Fitting an antibody to a RelE/ParE family toxin

How does an antibody grip a surface where oily side chains lie among charged ones? Covering nonpolar groups is favorable, but stripping water from a charge is costly unless a partner replaces it. This is the problem posed by a largely helical site on a type II toxin-antitoxin system RelE/ParE family toxin from the Bacteroidota/Chlorobiota group. All structures and binding outcomes here are computed, and none is measured.

Target sequence: MSNLRKPIKVRLLKEAEEYFFAQSEKVQVKFHLAFDKVEAGHKGKWFEKLKGTDGLYEFRQSDHQKFYRVFAFWDSEERNTLIIGTHGFDKKSNKTPRKEIRKAEQIKRKYFETKISIK

Starting antibody Fv: VH: QVQLVQSGAEVKKPGASVKLSCKASGFIFSIFLMSWVRQAPGQGLEWMGEILASKGIINYAQKFQGRVTITADTSTSTAYMELSSLRSEDTAVYYCARPYGLPFLFYRRSEYFYLKSWGQGTLVTVSS VL: DIQMTQSPSSLSASVGDKVTITCHASQGISKSLAWYQQKPGKAPKPLIYAASKLASGVPSRFSGGGSGADYTLTISSLQPEDFATYYCQQTYSDQWTFGQGTKVEIK

Computed backbone of the complex, before any changes:
């Protein structure tokens, strides 16, 4: 029932970071505000779970030129549930390409493998 | 269009303090880092510190710790830098600068950060 | 603090020359390095970030490279407007530091 007291944190992995900084500052602000909303526990069409995937979520932003996407997943092993951006891409169609989903799932697997070996 | 407009030149005596302002426009002031950098005559650039108003995060260069105070007023989109106990070697042009990109997403700095937008600079002269 | 050392401190070159400036960090900085150009009486302007990426609006004659602790800025064909002082800066730590600068004078 009650929400967690500590903030949810959003963190980008390197490929998502590279995508993010390649965008205009206006697009970066749009994602920043969306990340703020997730950290505050808000929900909306700008952040949804992708059905038929291994726990992937998608951040969604757009402007008059194109659609912007960043994949994410929850870090189930971290206190305060972290959202990890895996990578971003420009969406050209209504469907998320399967190759981008496979890439994001591979990055998620490597993240948890690396995290275990560090600890 | 991002603009950073700094306060005018100042002349100070040793031991005094100076407080400089940097008025920002063209971006959401509170969510970007604002940095202060100085340059003594004929010398190189020296980073003094930064502020992220939205998070209340302030980071000072170790050289200036204890003498520098960086603040911000989000209602006027203005950053301030105050330097106390002035000495002649504090004679310099003082710049405010804003990095490209948003630091919030990482809660720490990234290899992609660089000082993209600079104010025009404020000359502070410290002489007896 | 991470010390940044540029070489040379100054140089003179002719229009059309290839110019290379080096920057050495006192430790590895993982390509967290920017380059700036500064003309007399003006604020610095960014040229390069992340060691090798061009900042917006920077001519393609400028390039950056390197890794670990050693980095370079190259101007492939020097132009009259490239007369300036150039600074490297590490963005690796929470204590940003600049190199001492390299003054490029056109003969």
């Amino acid at each position: 029932m009650s929400n967690l007291r500590k903030p949810i944190k959003v963190r980008l992995l390197k490929e998502a970071e590279e995508y993010f900084f390649a965008q205009s500052e206006k697009v970066q602000v749009k994602f920043h505000l969306a990340f703020d909303k997730v950290e505050a526990g808000h929900k909306g069409k700008w952040f949804e779970k992708l059905k038929g995937t291994d726990g992937l979520y998608e951040f969604r932003q757009s402007d008059h030129q194109k659609f912007y996407r960043v994949f994410a997943f929850w870090d189930s092993e971290e206190r305060n549930t972290l959202i990890i951006g895996t990578h971003g891409f420009d969406k050209k169609s209504n469907k998320t390409p399967r190759k981008e989903i496979r890439k994001a799932e591979q990055i998620k697997r490597k993240y948890f493998e690396t995290k275990i070996s560090i600890k | 269009q991002v603009q950073l407009v700094q306060s005018g030149a100042e002349v100070k005596k040793p031991g005094a303090s100076v407080k400089l302002s940097c008025k920002a426009s063209g971006f959401i002031f509170s969510i970007f880092l604002m940095s202060w950098v100085r340059q003594a005559p004929g010398q190189g650039l020296e980073w003094m510190g930064e502020i992220l108003a939205s998070k209340g995060i302030i980071n000072y260069a170790q050289k200036f710790q204890g003498r520098v105070t960086i603040t911000a007023d989000t209602s006027t989109s203005t950053a301030y830098m105050e330097l106390s106990s002035l000495r002649s070697e504090d004679t310099a042009v003082y710049y405010c600068a804003r990095p490209y990109g948003l630091p919030f997403l990482f809660y720490r700095r990234s290899e992609y950060f660089y000082l993209k937008s600079w104010g025009q600079g404020t000359l502070v002269t410290v002489s007896s | 603090d991470i010390q940044m050392t540029q070489s040379p401190s100054s140089l003179s070159a002719s229009v059309g020359d290839k110019v290379t400036i080096t920057c050495h960090a006192s430790q590895g900085i993982s390509k967290s390095l920017a380059w700036y150009q500064q003309k007399p009486g003006k604020a610095p302007k960014p040229l390069i970030y992340a060691a090798s990426k061009l900042a917006s609006g920077v001519p393609s004659r400028f390039s950056g490279g390197g890794s670990g602790a050693d980095y370079t800025l190259t101007i492939s064909s020097l132009q009259p407007e490239d007369f300036a002082t150039y600074y490297c800066q590490q963005t690796y730590s929470d204590q940003w530091t600049f190199g001492q600068g390299t003054k490029v004078e056109i003969k």

HC and LC mark the antibody's heavy and light chains, and residues without a prefix belong to the target. Numbering is sequential along each chain. Every mutation is in HC, and each step is compared with the current lead, initially the starting design.

Pick the word for the predicted binding of HC G101P/Y112H: stronger or weaker?

Prediction: Neither; about equal. Both positions lie in CDR-H3. Proline trades the glycine's backbone hydrogen bond to E25 for packing on F21. Histidine keeps the tyrosine's contact with F21 but loses its hydrogen bond and packing with E18. Gains and losses may cancel, and the starting design stays.

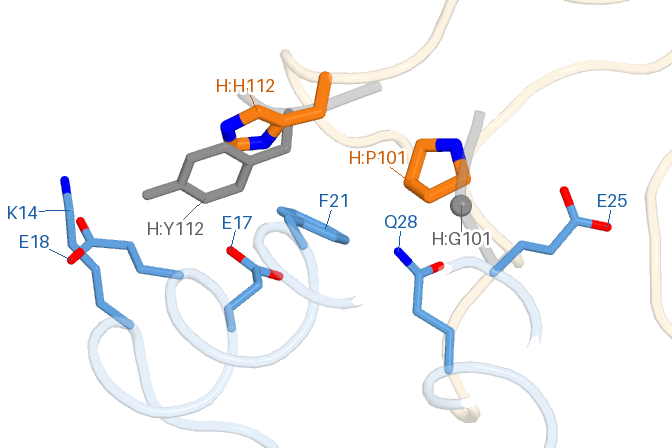
HC G101P/Y112H near E18, F21 and E25, with old side chains gray, new ones orange and target residues blue. In every panel, a dashed line is a polar contact in that particular model; the discussion ignores those that don't recur across predictions.

Is HC I31S expected to retain less affinity than the current lead?

Prediction: Yes, it retains less. This CDR-H1 isoleucine rests against V29 and H32, and with serine the complex cannot be placed reliably. A small polar side chain probably covers that patch poorly.

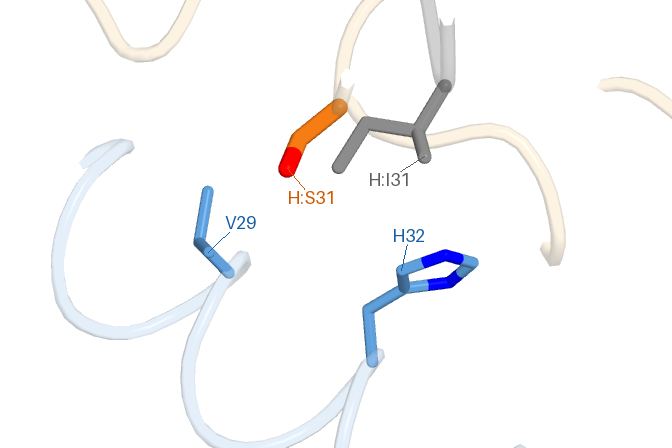
HC I31S with V29 and H32.

Does HC L102D still hold the modelled target as well as before?

Prediction: No, far less well. The CDR-H3 leucine lies across Q28, V29 and H32, while the aspartate variant has no dependable bound structure. Burying a negative charge on this mostly uncharged patch is the likely cost.

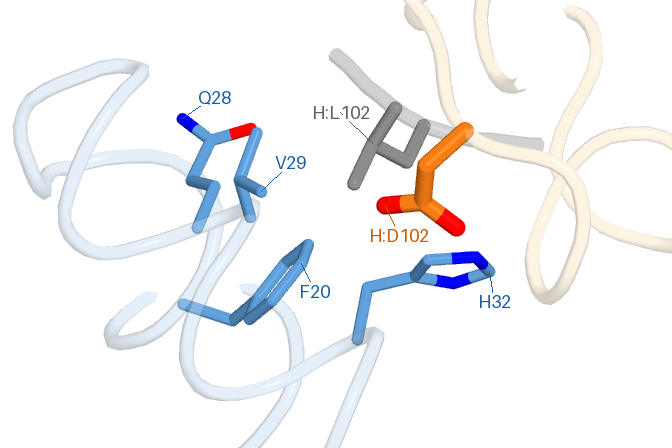
HC L102D with F20, Q28, V29 and H32.

Is the computed binding of HC Y100R/L102P stronger or weaker?

Prediction: Stronger. The CDR-H3 tyrosine packs on F21 and E25 and hydrogen bonds to Q28 and the Q23 backbone. Arginine instead concentrates on F21, packing against it and bonding to its backbone. Proline keeps the leucine's contacts with Q28, V29 and H32. Nearby, HC P103 gains a backbone hydrogen bond to H32, and HC F104 settles on F20. The loop may be better shaped, though this step cannot divide the credit. The pair becomes the current lead.

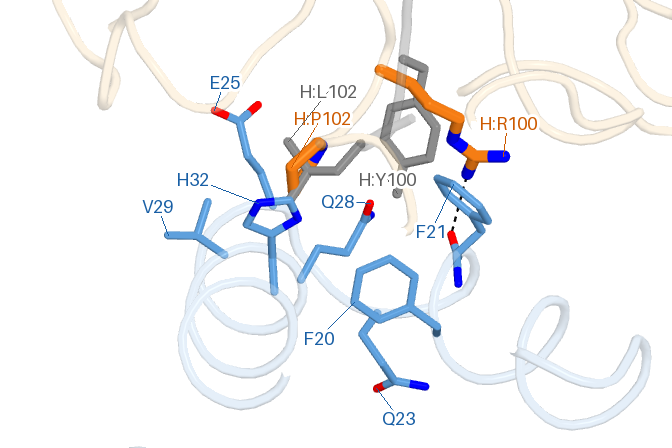
HC Y100R/L102P with F20, F21, Q28, V29 and H32.

Does HC I28F give up any predicted affinity?

Prediction: No, it retains about the same. In CDR-H1, isoleucine only grazes V29 and L33, whereas phenylalanine packs on L33. The added contact seems too peripheral to matter, and the mutation is not kept.

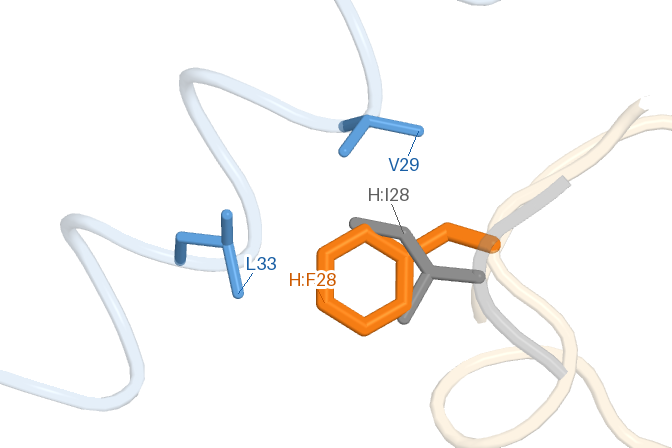
HC I28F with V29 and L33.

Is HC G101N/Y112R predicted to hold on as well as the current lead?

Prediction: No, much less well. The glycine brushes Q28 and the tyrosine lies on E17, E18 and F21, but the variant's placement is uncertain. Asparagine may strain the loop, or arginine may be a poor substitute for a ring against F21, despite the neighboring acids. Either or both could be responsible.

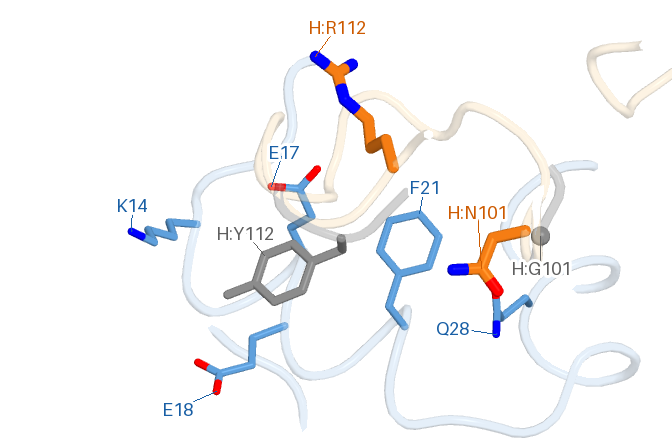
HC G101N/Y112R laid onto the earlier design's pose, with E17, E18, F21 and Q28.

Stronger or weaker: which describes the modelled binding of HC I31V?

Prediction: Neither; about equal. Valine loses the isoleucine's reach to L33 but still covers V29 and H32, and elsewhere HC L105 meets K9. Together with the serine result, this suggests that a branched nonpolar side chain matters more than its exact length. Isoleucine stays.

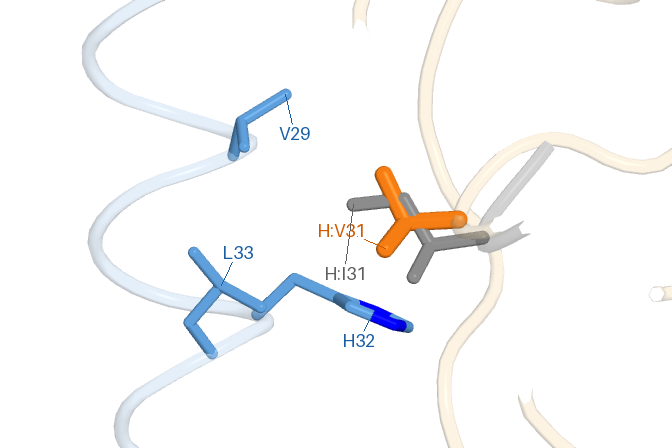
HC I31V with V29, H32 and L33.

Should we expect HC R98Q to retain less affinity?

Prediction: Yes, far less. At the base of CDR-H3, arginine forms a salt bridge with E25. Glutamine can hydrogen bond but cannot balance the charge, and no convincing bound arrangement emerges. The ion pair probably anchors the loop.

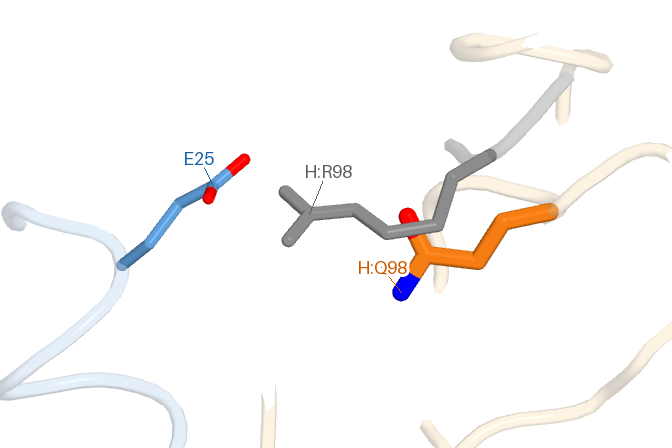
HC R98Q with E25.

Does HC R100L keep its computed hold on the target?

Prediction: No, it holds on less well. Arginine packs on F21 and bonds to its backbone, whereas leucine makes only glancing contact with F21 and E25. A shorter side chain with no hydrogen bond donor apparently does neither job, so arginine remains.

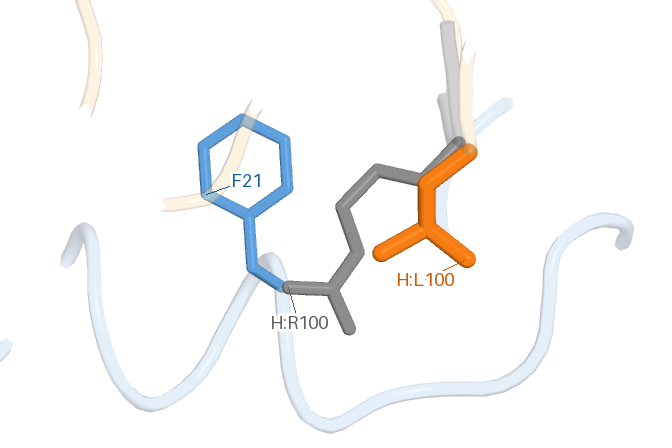
HC R100L with F21.

Is HC S110E predicted to bind more strongly or more weakly?

Prediction: Much more weakly. This CDR-H3 serine hydrogen bonds to E17, and the glutamate variant yields no trustworthy interface. Replacing a small donor with a larger acid plausibly sets two negative charges against each other.

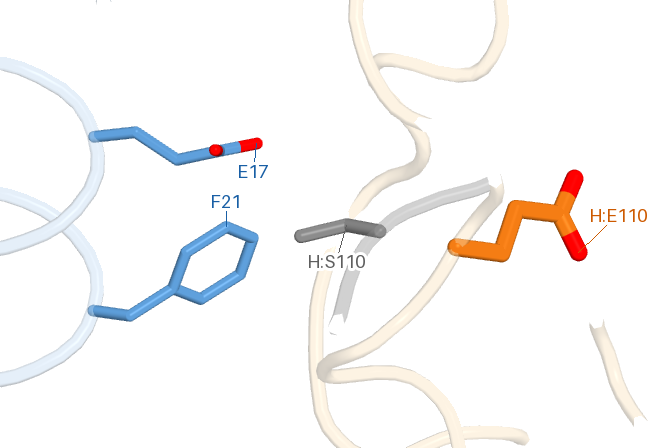
HC S110E with E17 and F21.

Does HC Y112F retain less modelled affinity than the current lead?

Prediction: No, it holds more. In the current lead the tyrosine packs on E17, E18 and F21 but no longer hydrogen bonds to E18. Phenylalanine keeps that packing and adds K14. Shedding a hydroxyl with no partner on the target may let the ring sit more snugly. The mutation is carried forward.

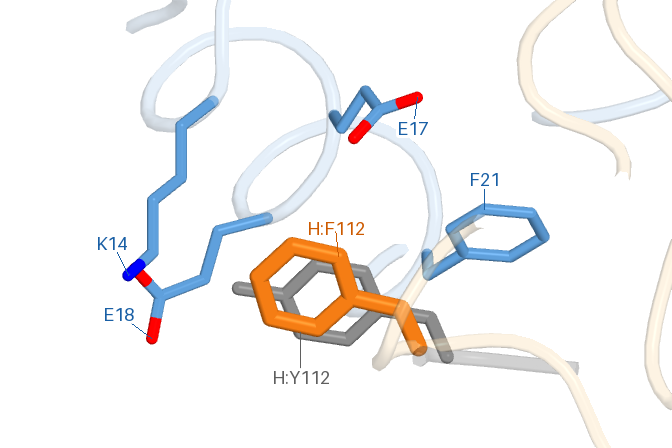
HC Y112F with K14, E17, E18 and F21.

Is HC G101S expected to hold on as well as before?

Prediction: No, less well. Glycine lightly brushes F21 and Q28. Serine packs on F21, but HC P102 loses its contact with Q28, so the new side chain may displace its neighbor. Proline was tolerated here, although in a different loop sequence and alongside another mutation. Glycine stays.

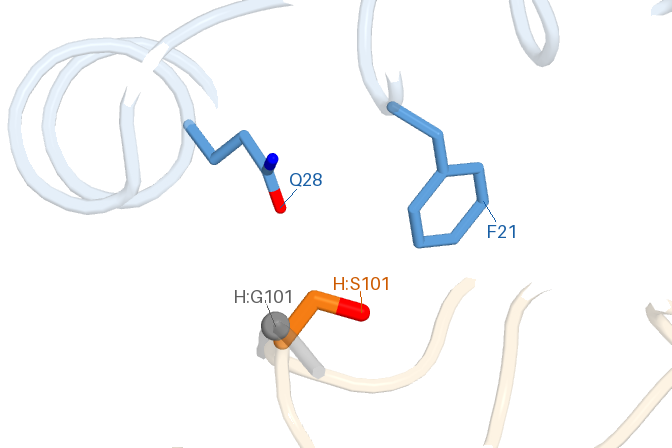
HC G101S with F21 and Q28.

Which word fits the predicted binding of HC L105N, stronger or weaker?

Prediction: Stronger. This CDR-H3 leucine scarcely reaches E39, while asparagine hydrogen bonds to it and packs on K9. A neutral amide seems better suited than a hydrocarbon to this charged edge of the site. The mutation joins the current lead.

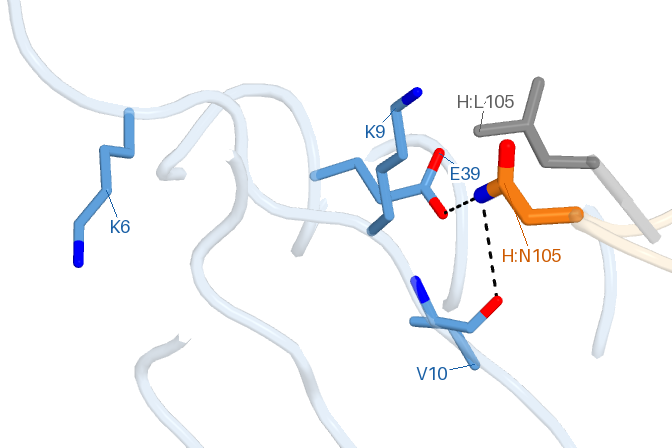
HC L105N with K9 and E39.

Does HC R100Y/F106Y retain less computed affinity?

Prediction: Yes, it retains less. Tyrosine at HC position 100 packs on F21 and E25 and bonds to the backbones of Q23 and E25 instead of F21. Farther along CDR-H3, HC F106 rests on R11 and L82, but its replacement hydrogen bonds to H32 instead. HC P103 loses packing on H32, HC S110 its bond to E17, and HC F112 its contact with K14. The new bonds appear to come at the expense of the loop's wider fit. Neither mutation can be singled out, and neither is kept.

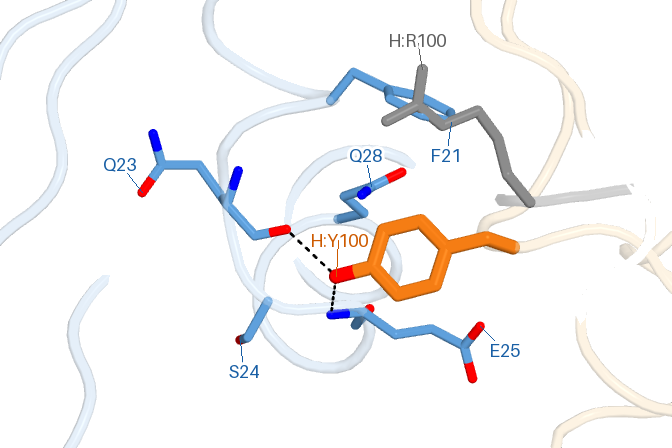
HC R100Y with F21, Q23, E25 and Q28.

Does HC F104L still hold the modelled target as well?

Prediction: Yes, about as well. The CDR-H3 phenylalanine sits among L12, E17, F20 and F21. Leucine reaches all of them and also F35, suggesting that nonpolar bulk suffices without a ring. With no clear gain, phenylalanine stays.

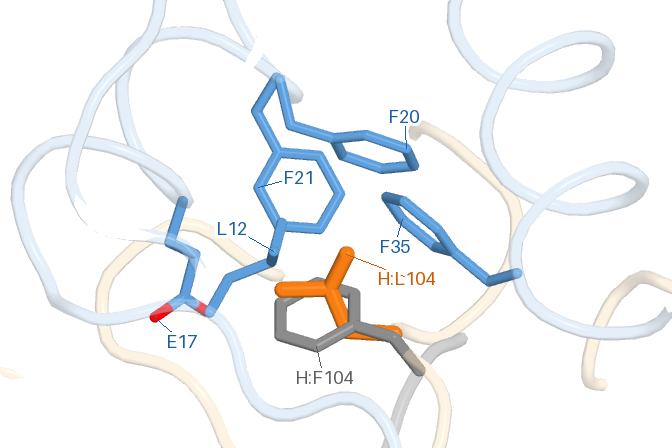
HC F104L with L12, E17, F20, F21 and F35.

The best design is HC Y100R/L102P/L105N/Y112F, predicted to bind far better than the start, with a confidently modelled interface.

Final sequence: VH: QVQLVQSGAEVKKPGASVKLSCKASGFIFSIFLMSWVRQAPGQGLEWMGEILASKGIINYAQKFQGRVTITADTSTSTAYMELSSLRSEDTAVYYCARPRGPPFNFYRRSEFFYLKSWGQGTLVTVSS VL: DIQMTQSPSSLSASVGDKVTITCHASQGISKSLAWYQQKPGKAPKPLIYAASKLASGVPSRFSGGGSGADYTLTISSLQPEDFATYYCQQTYSDQWTFGQGTKVEIK

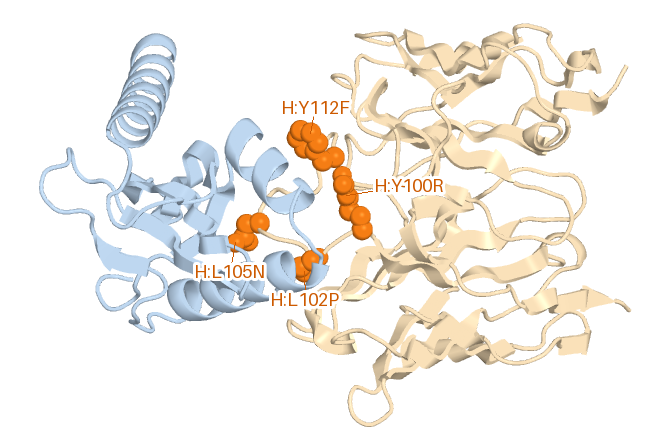
The whole final complex, with the target pale blue, the antibody pale orange and side chains that differ from the start as orange spheres.

What does this target want? The predictions favor nonpolar cover for its exposed patches: isoleucine or valine at HC 31 over V29 and H32, phenylalanine or leucine at HC 104 by L12, F20 and F21, and phenylalanine at HC 112 against F21. They favor arginine at HC 100, bonded to the F21 backbone, in combination with proline at HC 102, and glycine is the safest choice between them.

Around these patches, the predictions favor partners for the acids: HC R98 for E25, HC S110 for E17 and HC N105 for E39. The final model also pairs HC K55 with D36 and E39, HC E111 with K14, and LC K53 with E18, though none of these is tested by mutation. The changes to avoid are acids at HC 102 or 110, loss of the charge at HC 98, serine at HC 31 or 101, and leucine at HC 100.